The target is a bacterial XRE family transcriptional regulator.

Target sequence: MPTSKRPASDARKVFGIRLREARWERDLTLEDVAEKADMNWSYIAQVERGERNVSIDNLAALADAVDMALPDLLQPLPAGTDDQKTQAVSKKKKQTNG

Starting minibinder sequence: PALYEMLGYSAIERARGSERARPYTRMIERLLEMAKTASEETKRVIGAYILLLALIVDNILDEEAAEAQ

The predicted pose of the binder on its target:
């Protein structure tokens, strides 16, 4: 059994938070995004937690699935974010809707 | 520090010693330097590029780790 699941990097965590927020704002489940992106929903859950690599092809597919231009999805600070959220984003509580 | 700065410095630090990552970490360094005198609007653009470059660096490092097995 492989023992080396790479720890989530800050970049992967930030992208995962952005993806989850985009999905949540559009009332999409993990399964909805998976279907649109032609991916496994478990993979998308892992991406949202910052646990998986995301190739450039997968970045583009995820942006399309949540109906966003990729540059907008890649913004490290969500649009319209309250000032109090900017320093605490890395440890947002789990919120599930899928 | 701003989130994009944390992301950029973290990527540079993790990628120390990787020749394959060097073009990408060099660009991150340039973007961080440019951000020091940039407007808030331009900093947001820079942040998006830094996040993308950091993700690419992480992928390079994963490939290198797999090859070293």
């Amino acid at each position: 059994m492989p023992t080396s699941k790479r720890p989530a990097s800050d970049a992967r965590k930030v992208f995962g938070i952005r993806l989850r927020e985009a999905r949540w704002e559009r009332d999409l489940t993990l399964e909805d995004v998976a279907e649109k992106a032609d991916m496994n929903w478990s993979y998308i859950a892992q991406v949202e937690r910052g646990e998986r690599n995301v190739s450039i092809d997968n970045l583009a597919a995820l942006a399309d699935a949540v109906d966003m231009a990729l540059p907008d999805l890649l913004q490290p600070l969500p649009a319209g974010t309250d000032d109090q959220k900017t320093q605490a984003v890395s440890k947002k509580k789990k919120q599930t809707n899928g | 520090p701003a989130l994009y700065e944390m992301l950029g410095y973290s990527a540079i630090e993790r990628a120390r010693g990787s020749e394959r990552a060097r073009p990408y970490t060099r660009m991150i360094e340039r973007l961080l330097e440019m951000a020091k005198t940039a407007s808030e609007e331009t900093k947001r653009v820079i942040g998006a590029y830094i996040l993308l470059l950091a993700l690419i660096v992480d992928n390079i490092l994963d490939e290198e780790a797999a090859e070293a097995q």

Nothing here is measured experimentally; all structures and binding effects are computational predictions.

Design 1 changes binder Leu51 to Tyr and Asp62 to Pro, which is predicted to weaken binding to the target. Neither this design nor its parent, the starting sequence, docks reliably, so contacts cannot explain the result. Both positions lie in helix 3, where a proline may disturb the backbone hydrogen bonds. The parent, always the best design so far, stays in place until a variant beats it.

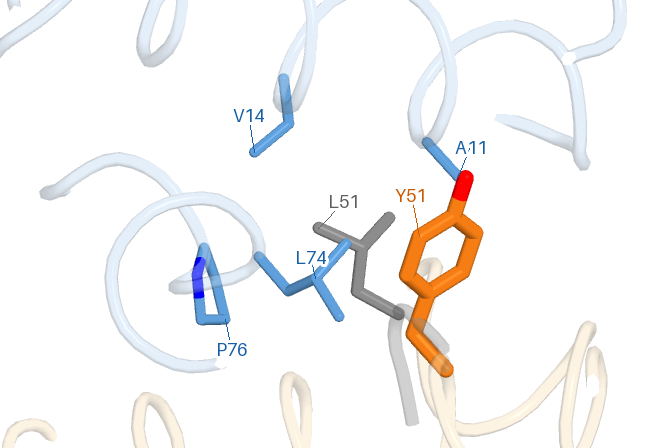
Binder Leu51 to Tyr, with the old side chain in gray, the new one in orange, and target Ala11, Val14, Leu74 and Pro76 in blue. In every panel, a dashed line is a polar contact in that particular model; the description keeps to bonds found in a majority of the models.

In design 2 the binder substitutions are Arg44 to Tyr and Leu55 to Trp: modelled binding worsens. Helix 3 takes on two bulky aromatics and gives up a positive charge. There is still no trustworthy placement on the target, and the cause remains open.

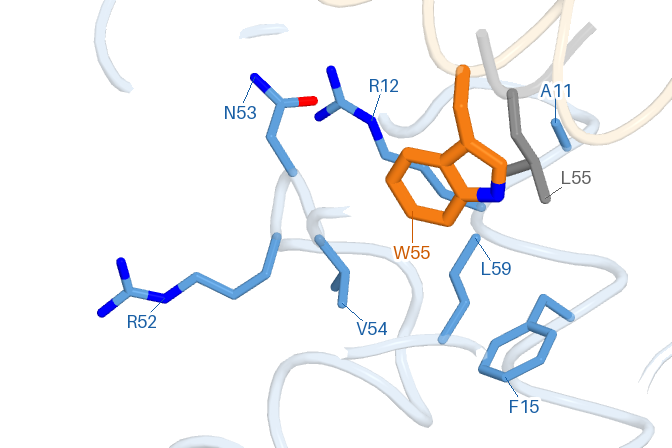
Binder Leu55 to Trp, with target residues including Ala11, Arg12, Phe15 and Leu59.

What binder Thr25 to Ala and Gly47 to Tyr do in design 3 is boost predicted binding. A well-defined complex appears, in which Tyr47 of helix 3 rests against target Pro76, while binder Ala25 in helix 2 makes no lasting contact. Aromatic rings stack well on proline, and replacing glycine may also steady the helix, though the two substitutions are not tested apart. Both carry forward in the new parent.

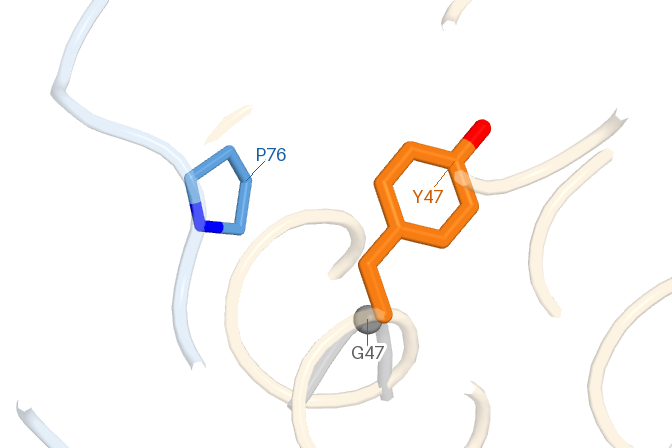
Binder Gly47 to Tyr, with target Pro76.

Design 4, the Leu51 to His and Leu52 to Val variant of the binder, loses a great deal of predicted affinity. In the parent, Leu51 sits against target Ala11, Phe15 and Leu74, and binder Leu52 meets that same Leu74. The variant has no reliable binding mode. A polar ring and a shorter side chain probably cover this hydrophobic patch poorly.

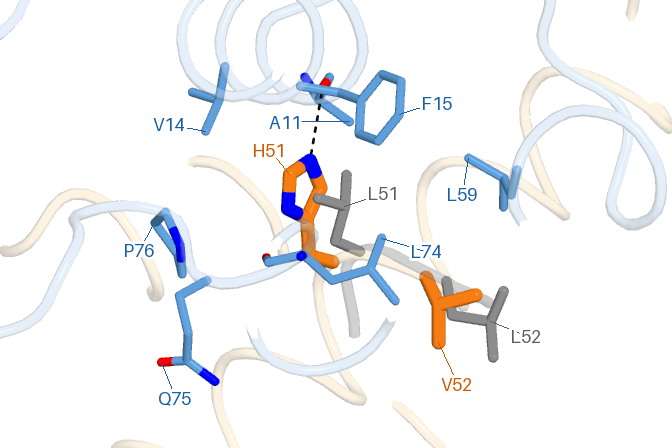
Binder Leu51 to His and Leu52 to Val, with target residues including Ala11, Phe15 and Leu74.

Design 5 takes binder Leu7 to Glu and Arg14 to Gly. Direction of predicted binding: sharply downward. The parent's Leu7, in helix 1, lies against target Asp10, Ala11 and Val14, while its Arg14 only grazes target Ser9. The docking now becomes uncertain. Glutamate may be repelled by target Asp10, and glycine may loosen the helix.

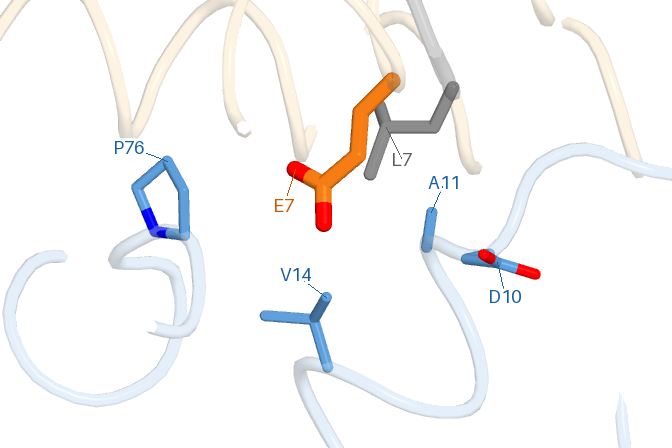
Binder Leu7 to Glu, with target Asp10, Ala11, Val14 and Pro76.

Design 6, with binder Leu51 to Phe and Gln69 to Asn, weakens computed binding. Phe51 keeps the leucine's partners and adds target Val14, and binder position 69 stays out of contact. Elsewhere, binder Tyr4, Leu55 and Asp62 lose their packing against target Val14, Arg12 and Arg6, respectively. The larger ring may fit locally at the expense of the surrounding interface.

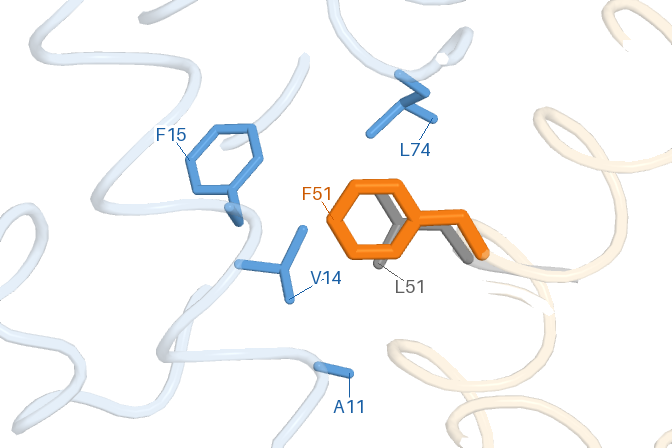
Binder Leu51 to Phe, with target Ala11, Val14, Phe15 and Leu74.

For design 7 the binder substitutions are Ala2 to Ser and Leu61 to Asp: predicted binding improves. Leu61 has no persistent partner, whereas Asp61 forms a salt bridge with target Arg6. Binder position 2, in a loop, makes no stable contact either way. The charge pair is the likelier explanation, although it is not isolated. This design becomes the parent.

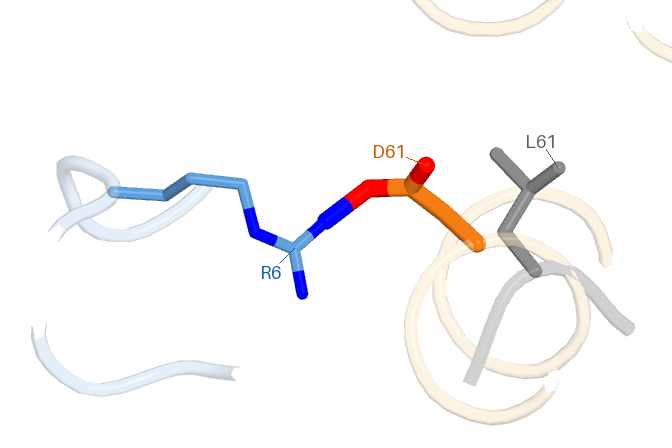
Binder Leu61 to Asp, with target Arg6.

The effect of binder Tyr47 to Arg and Leu52 to Glu in design 8 is to reduce expected binding greatly. The parent's residues cover target Pro76 and Leu74, and the variant cannot be placed with confidence. Both of those target residues are nonpolar, so they probably offer charged side chains little in return for shedding water.

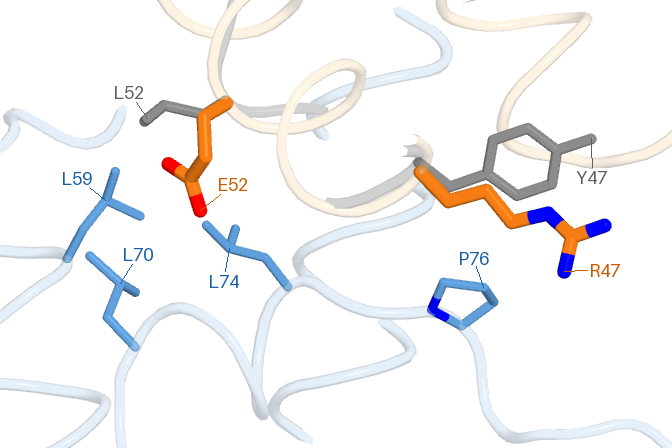
Binder Tyr47 to Arg and Leu52 to Glu, overlaid on the parent's pose, with target Leu59, Leu70, Leu74 and Pro76.

Design 9, the binder's Arg44 to Glu and Ala65 to Gly variant, loses much of its modelled affinity. Arg44 hydrogen-bonds to target Gln75 and the backbone of target Pro76, and also lies against that proline. Glu44 merely leans on target Gln75, plausibly because a carboxylate cannot donate hydrogen bonds. Binder Gly65 gives up a faint contact with target Arg6 and may also fray helix 3.

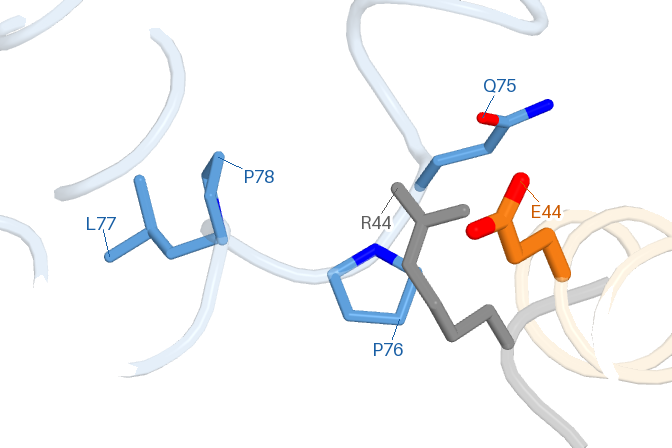
Binder Arg44 to Glu, with target Gln75, Pro76, Leu77 and Pro78.

Design 10 changes binder Asp58 to Trp and Ala65 to Met. Predicted binding moves steeply downward. Asp58 makes a hydrogen bond to target Ser9 and a salt bridge with target Arg12, while binder Ala65 only brushes target Arg6. No dependable complex remains. Putting a large neutral ring in the aspartate's polar site seems the more likely cause.

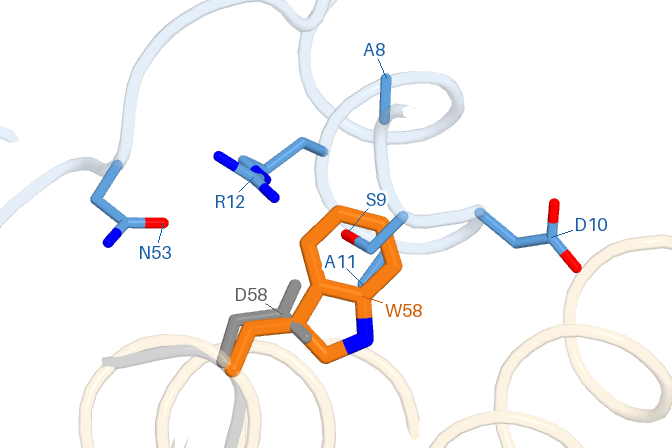
Binder Asp58 to Trp, overlaid on the parent's pose, with target residues including Ser9, Arg12 and Asn53.

In design 11, binder Leu3 to Tyr and Arg14 to Val are predicted to weaken binding. Tyr3 contacts target Val14 just as the leucine does, and removing binder Arg14 takes a positive charge away from target Arg6. That should help, but binder Asp61 and Asp62 both lose their salt bridges to target Arg6, and binder Leu55 comes off target Arg12. These indirect losses may outweigh the relief.

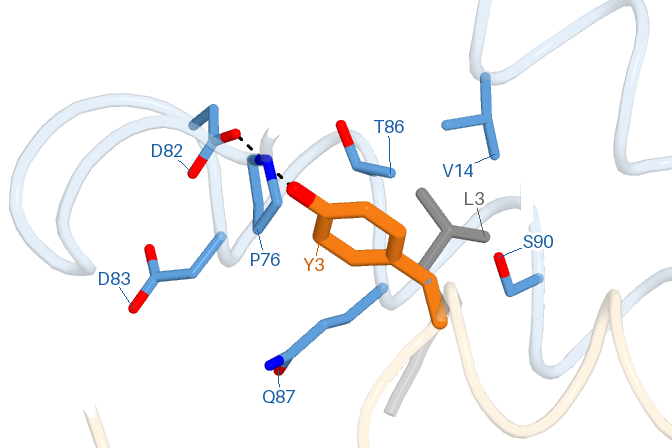
Binder Leu3 to Tyr, with the parent overlaid on the new pose and target residues including Val14 and Pro76.

Design 12 pairs binder Arg44 to Trp with Leu51 to Met: computed binding worsens markedly. The binder no longer has a convincing position. Tryptophan probably cannot reproduce arginine's hydrogen bonds to target Gln75 and Pro76, and flexible methionine may sit less snugly than leucine among target Ala11, Val14, Phe15 and Leu74. Their shares of the loss are unknown.

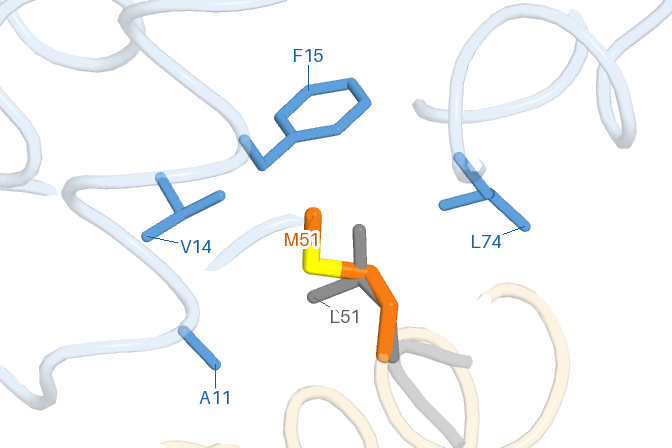
Binder Leu51 to Met, with target Ala11, Val14, Phe15 and Leu74.

What binder Tyr4 to Asp and Ala54 to Leu do in design 13 is cut predicted binding severely. Tyr4 nestles against target Val14, Leu74 and Pro76 and hydrogen-bonds to the Leu74 backbone; binder Asp4 keeps none of this. Binder Leu54 meets target Ala11 more fully than alanine does, but the whole binder shifts. Its Leu3 and Leu7 leave target Val14, and Leu7 also leaves target Asp10, suggesting that the tyrosine anchors helix 1.

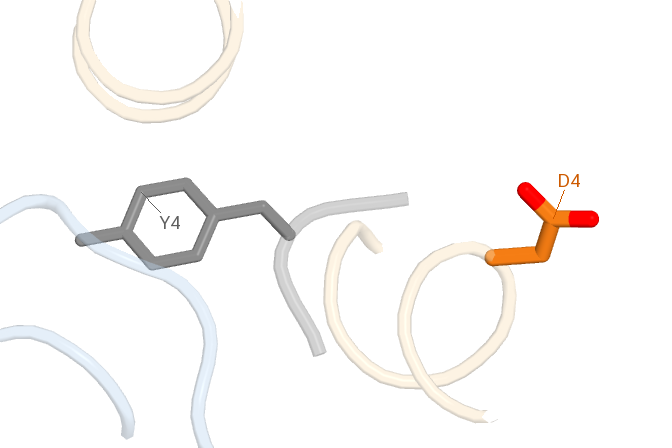
Binder Tyr4 to Asp, with the parent overlaid on the new pose and no target residue near enough to draw.

Design 14, the Tyr4 to Val and Val45 to Tyr variant of the binder, suffers a large loss of expected affinity. Its docking is unresolved. Valine at position 4 is hydrophobic but lacks tyrosine's reach and hydroxyl, so hydrophobicity alone may not suffice there. Binder Val45 only skims target Gln75, though a bulky replacement could contribute too.

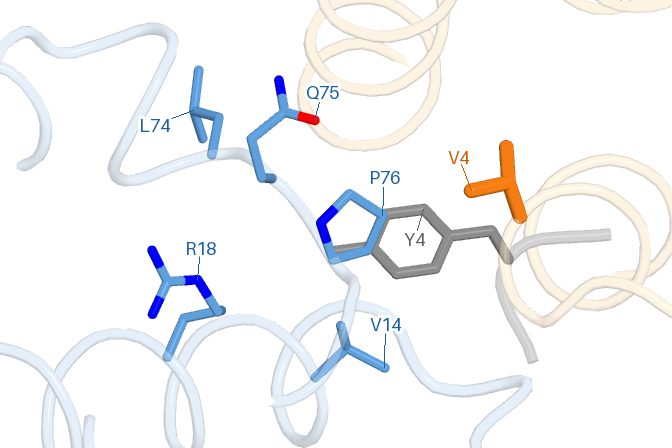
Binder Tyr4 to Val, with target Val14, Arg18, Leu74, Gln75 and Pro76.

Design 15 takes binder Tyr4 to Asn and Leu55 to Arg. Direction of modelled binding: far downward. No reliable complex forms. The tyrosine ring is again missing, and arginine replaces a leucine that lies among target Ala11, Arg12, Phe15 and Leu59. A positive charge is probably unwelcome in a largely nonpolar site bordered by another arginine.

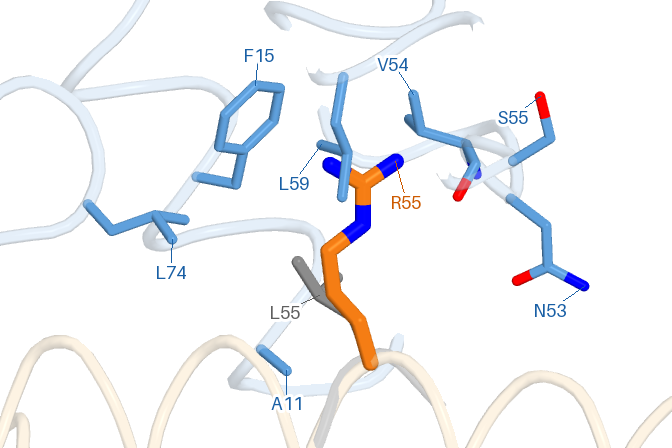
Binder Leu55 to Arg, overlaid on the parent's pose, with target residues including Ala11, Phe15 and Leu59.

In design 16, binder Leu7 to Glu and Asn59 to Leu greatly weaken predicted binding. The parent's Asn59 has only glancing contact with target Asn53 and Val54, whereas its Leu7 covers target Asp10, Ala11 and Val14. As in design 5, the placement becomes uncertain. The shared glutamate is the natural suspect, although it never appears alone.

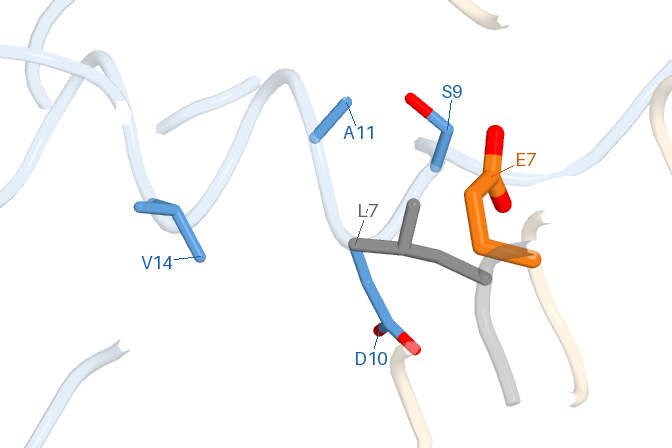
Binder Leu7 to Glu, with target Ser9, Asp10, Ala11 and Val14.

For design 17 the binder substitutions are Val45 to Lys and Ala54 to Val: computed binding improves. Val54 turns a marginal contact with target Ala11 into real packing, while binder Lys45 hardly reaches target Gln75, like the valine before it. Binder Ala48 now meets target Pro71, and binder Asn59 hydrogen-bonds to target Arg12. Binder Arg14 no longer sits near the like charge of target Arg6, though binder Asp58 and Asp61 lose their salt bridges.

A closer fit at position 54 may explain the gain. Leucine also packs there in design 13, where its greater size or the loss of binder Tyr4 could hide any benefit. Both substitutions pass into the new parent.

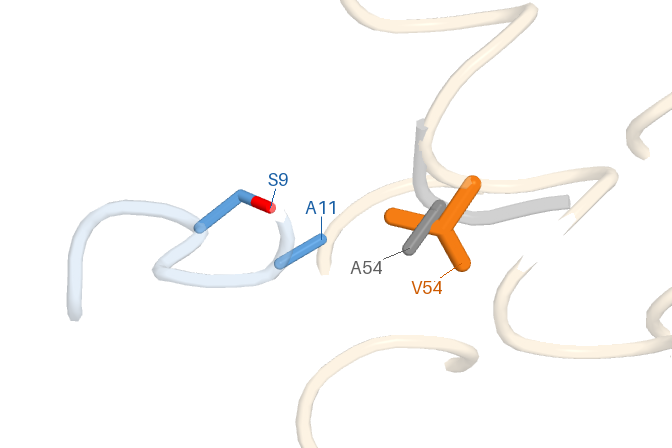
Binder Ala54 to Val, with target Ser9 and Ala11.

The effect of binder Arg44 to Lys and Val57 to Ile in design 18 is to reduce predicted binding. Arg44 hydrogen-bonds to the backbone of target Pro76 and lies along Pro76 and Pro78, whereas the lysine only rests on target Gln75. Binder Tyr4 gains a hydrogen bond to that glutamine's backbone, and binder position 57 has no steady partner either way. Since the charge is preserved, arginine's shape and hydrogen bonding appear to matter.

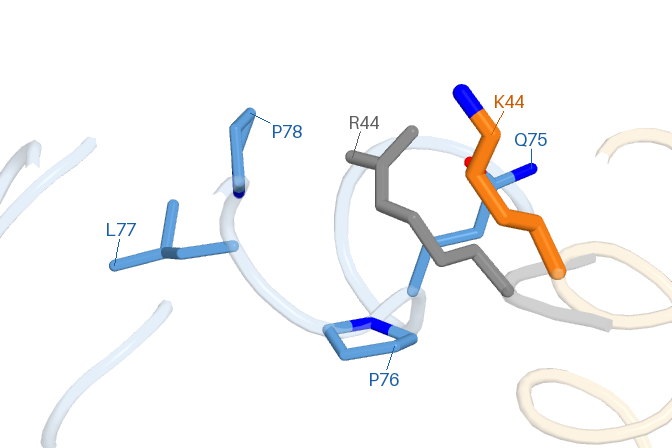
Binder Arg44 to Lys, with target Gln75, Pro76, Leu77 and Pro78.

Design 19, the binder's Val57 to Ile and Asp62 to Val variant, loses modelled affinity. The salt bridge from Asp62 to target Arg12 gives way to a light touch on target Asn53, and binder Asn59 also loses its hydrogen bond to that arginine. These polar losses are a plausible cause. Binder Ile57 again makes no lasting contact, but it is shared with design 18 and cannot be ruled out.

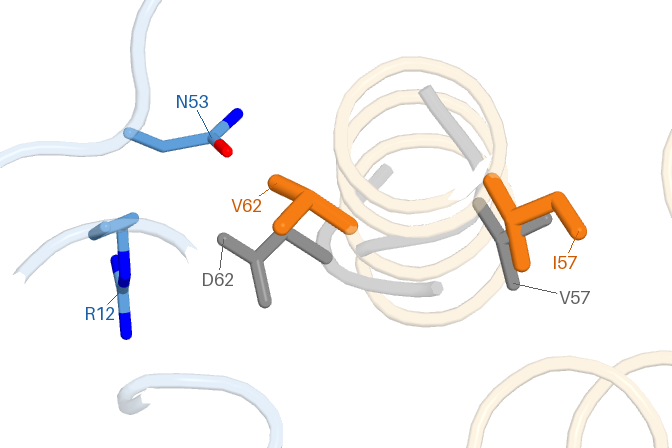
Binder Val57 to Ile and Asp62 to Val, with target Arg12 and Asn53.

The best design overall is design 17: PSLYEMLGYSAIERARGSERARPYARMIERLLEMAKTASEETKRKIYAYILLLVLIVDNIDDEEAAEAQ

It carries Ala2 to Ser, Thr25 to Ala, Val45 to Lys, Gly47 to Tyr, Ala54 to Val and Leu61 to Asp. It is predicted to bind far better than the start, through a confidently modelled interface.

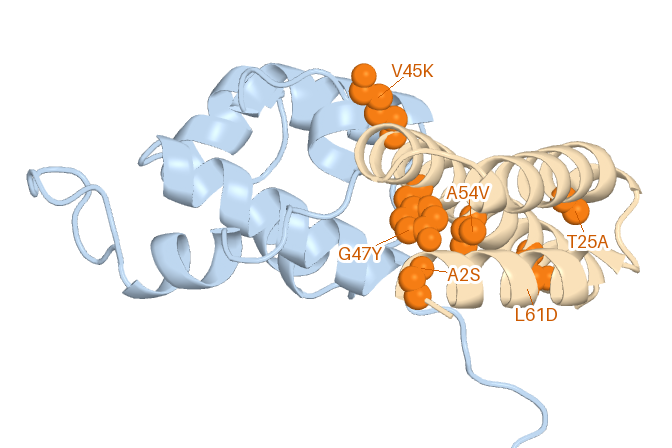
The final complex, with the target in pale blue, the binder in pale orange, and side chains that differ from the start as orange spheres.

The predictions favor a binder whose helices 1 and 3 cover the target's nonpolar surface around Ala11, Val14, Leu59 and Leu74. Since substitutions come in pairs, the preferences at single positions are inferences. Leucine suits binder positions 3, 7, 51 and 55, and valine suits 54. Tyrosines at binder positions 4 and 47 meet target Pro76, the former also hydrogen-bonding to the target backbone at Leu74. Binder Ala48 and Tyr49 extend the packing to target Pro71, and binder Ile56 meets the target's own Ile56.

Around this core, the predictions favor arginine at binder position 44 for the backbone of target Pro76, aspartate at 58 for target Ser9, and asparagine at 59 with aspartate at 62 for target Arg12. They disfavor charged or polar replacements at binder positions 7, 51, 52 and 55, removing either anchoring tyrosine, and trading Asp58 or Asp62 for nonpolar residues. Even conservative swaps in the binder, such as Leu51 to Phe or Met and Arg44 to Lys, appear only in designs with weaker predicted binding.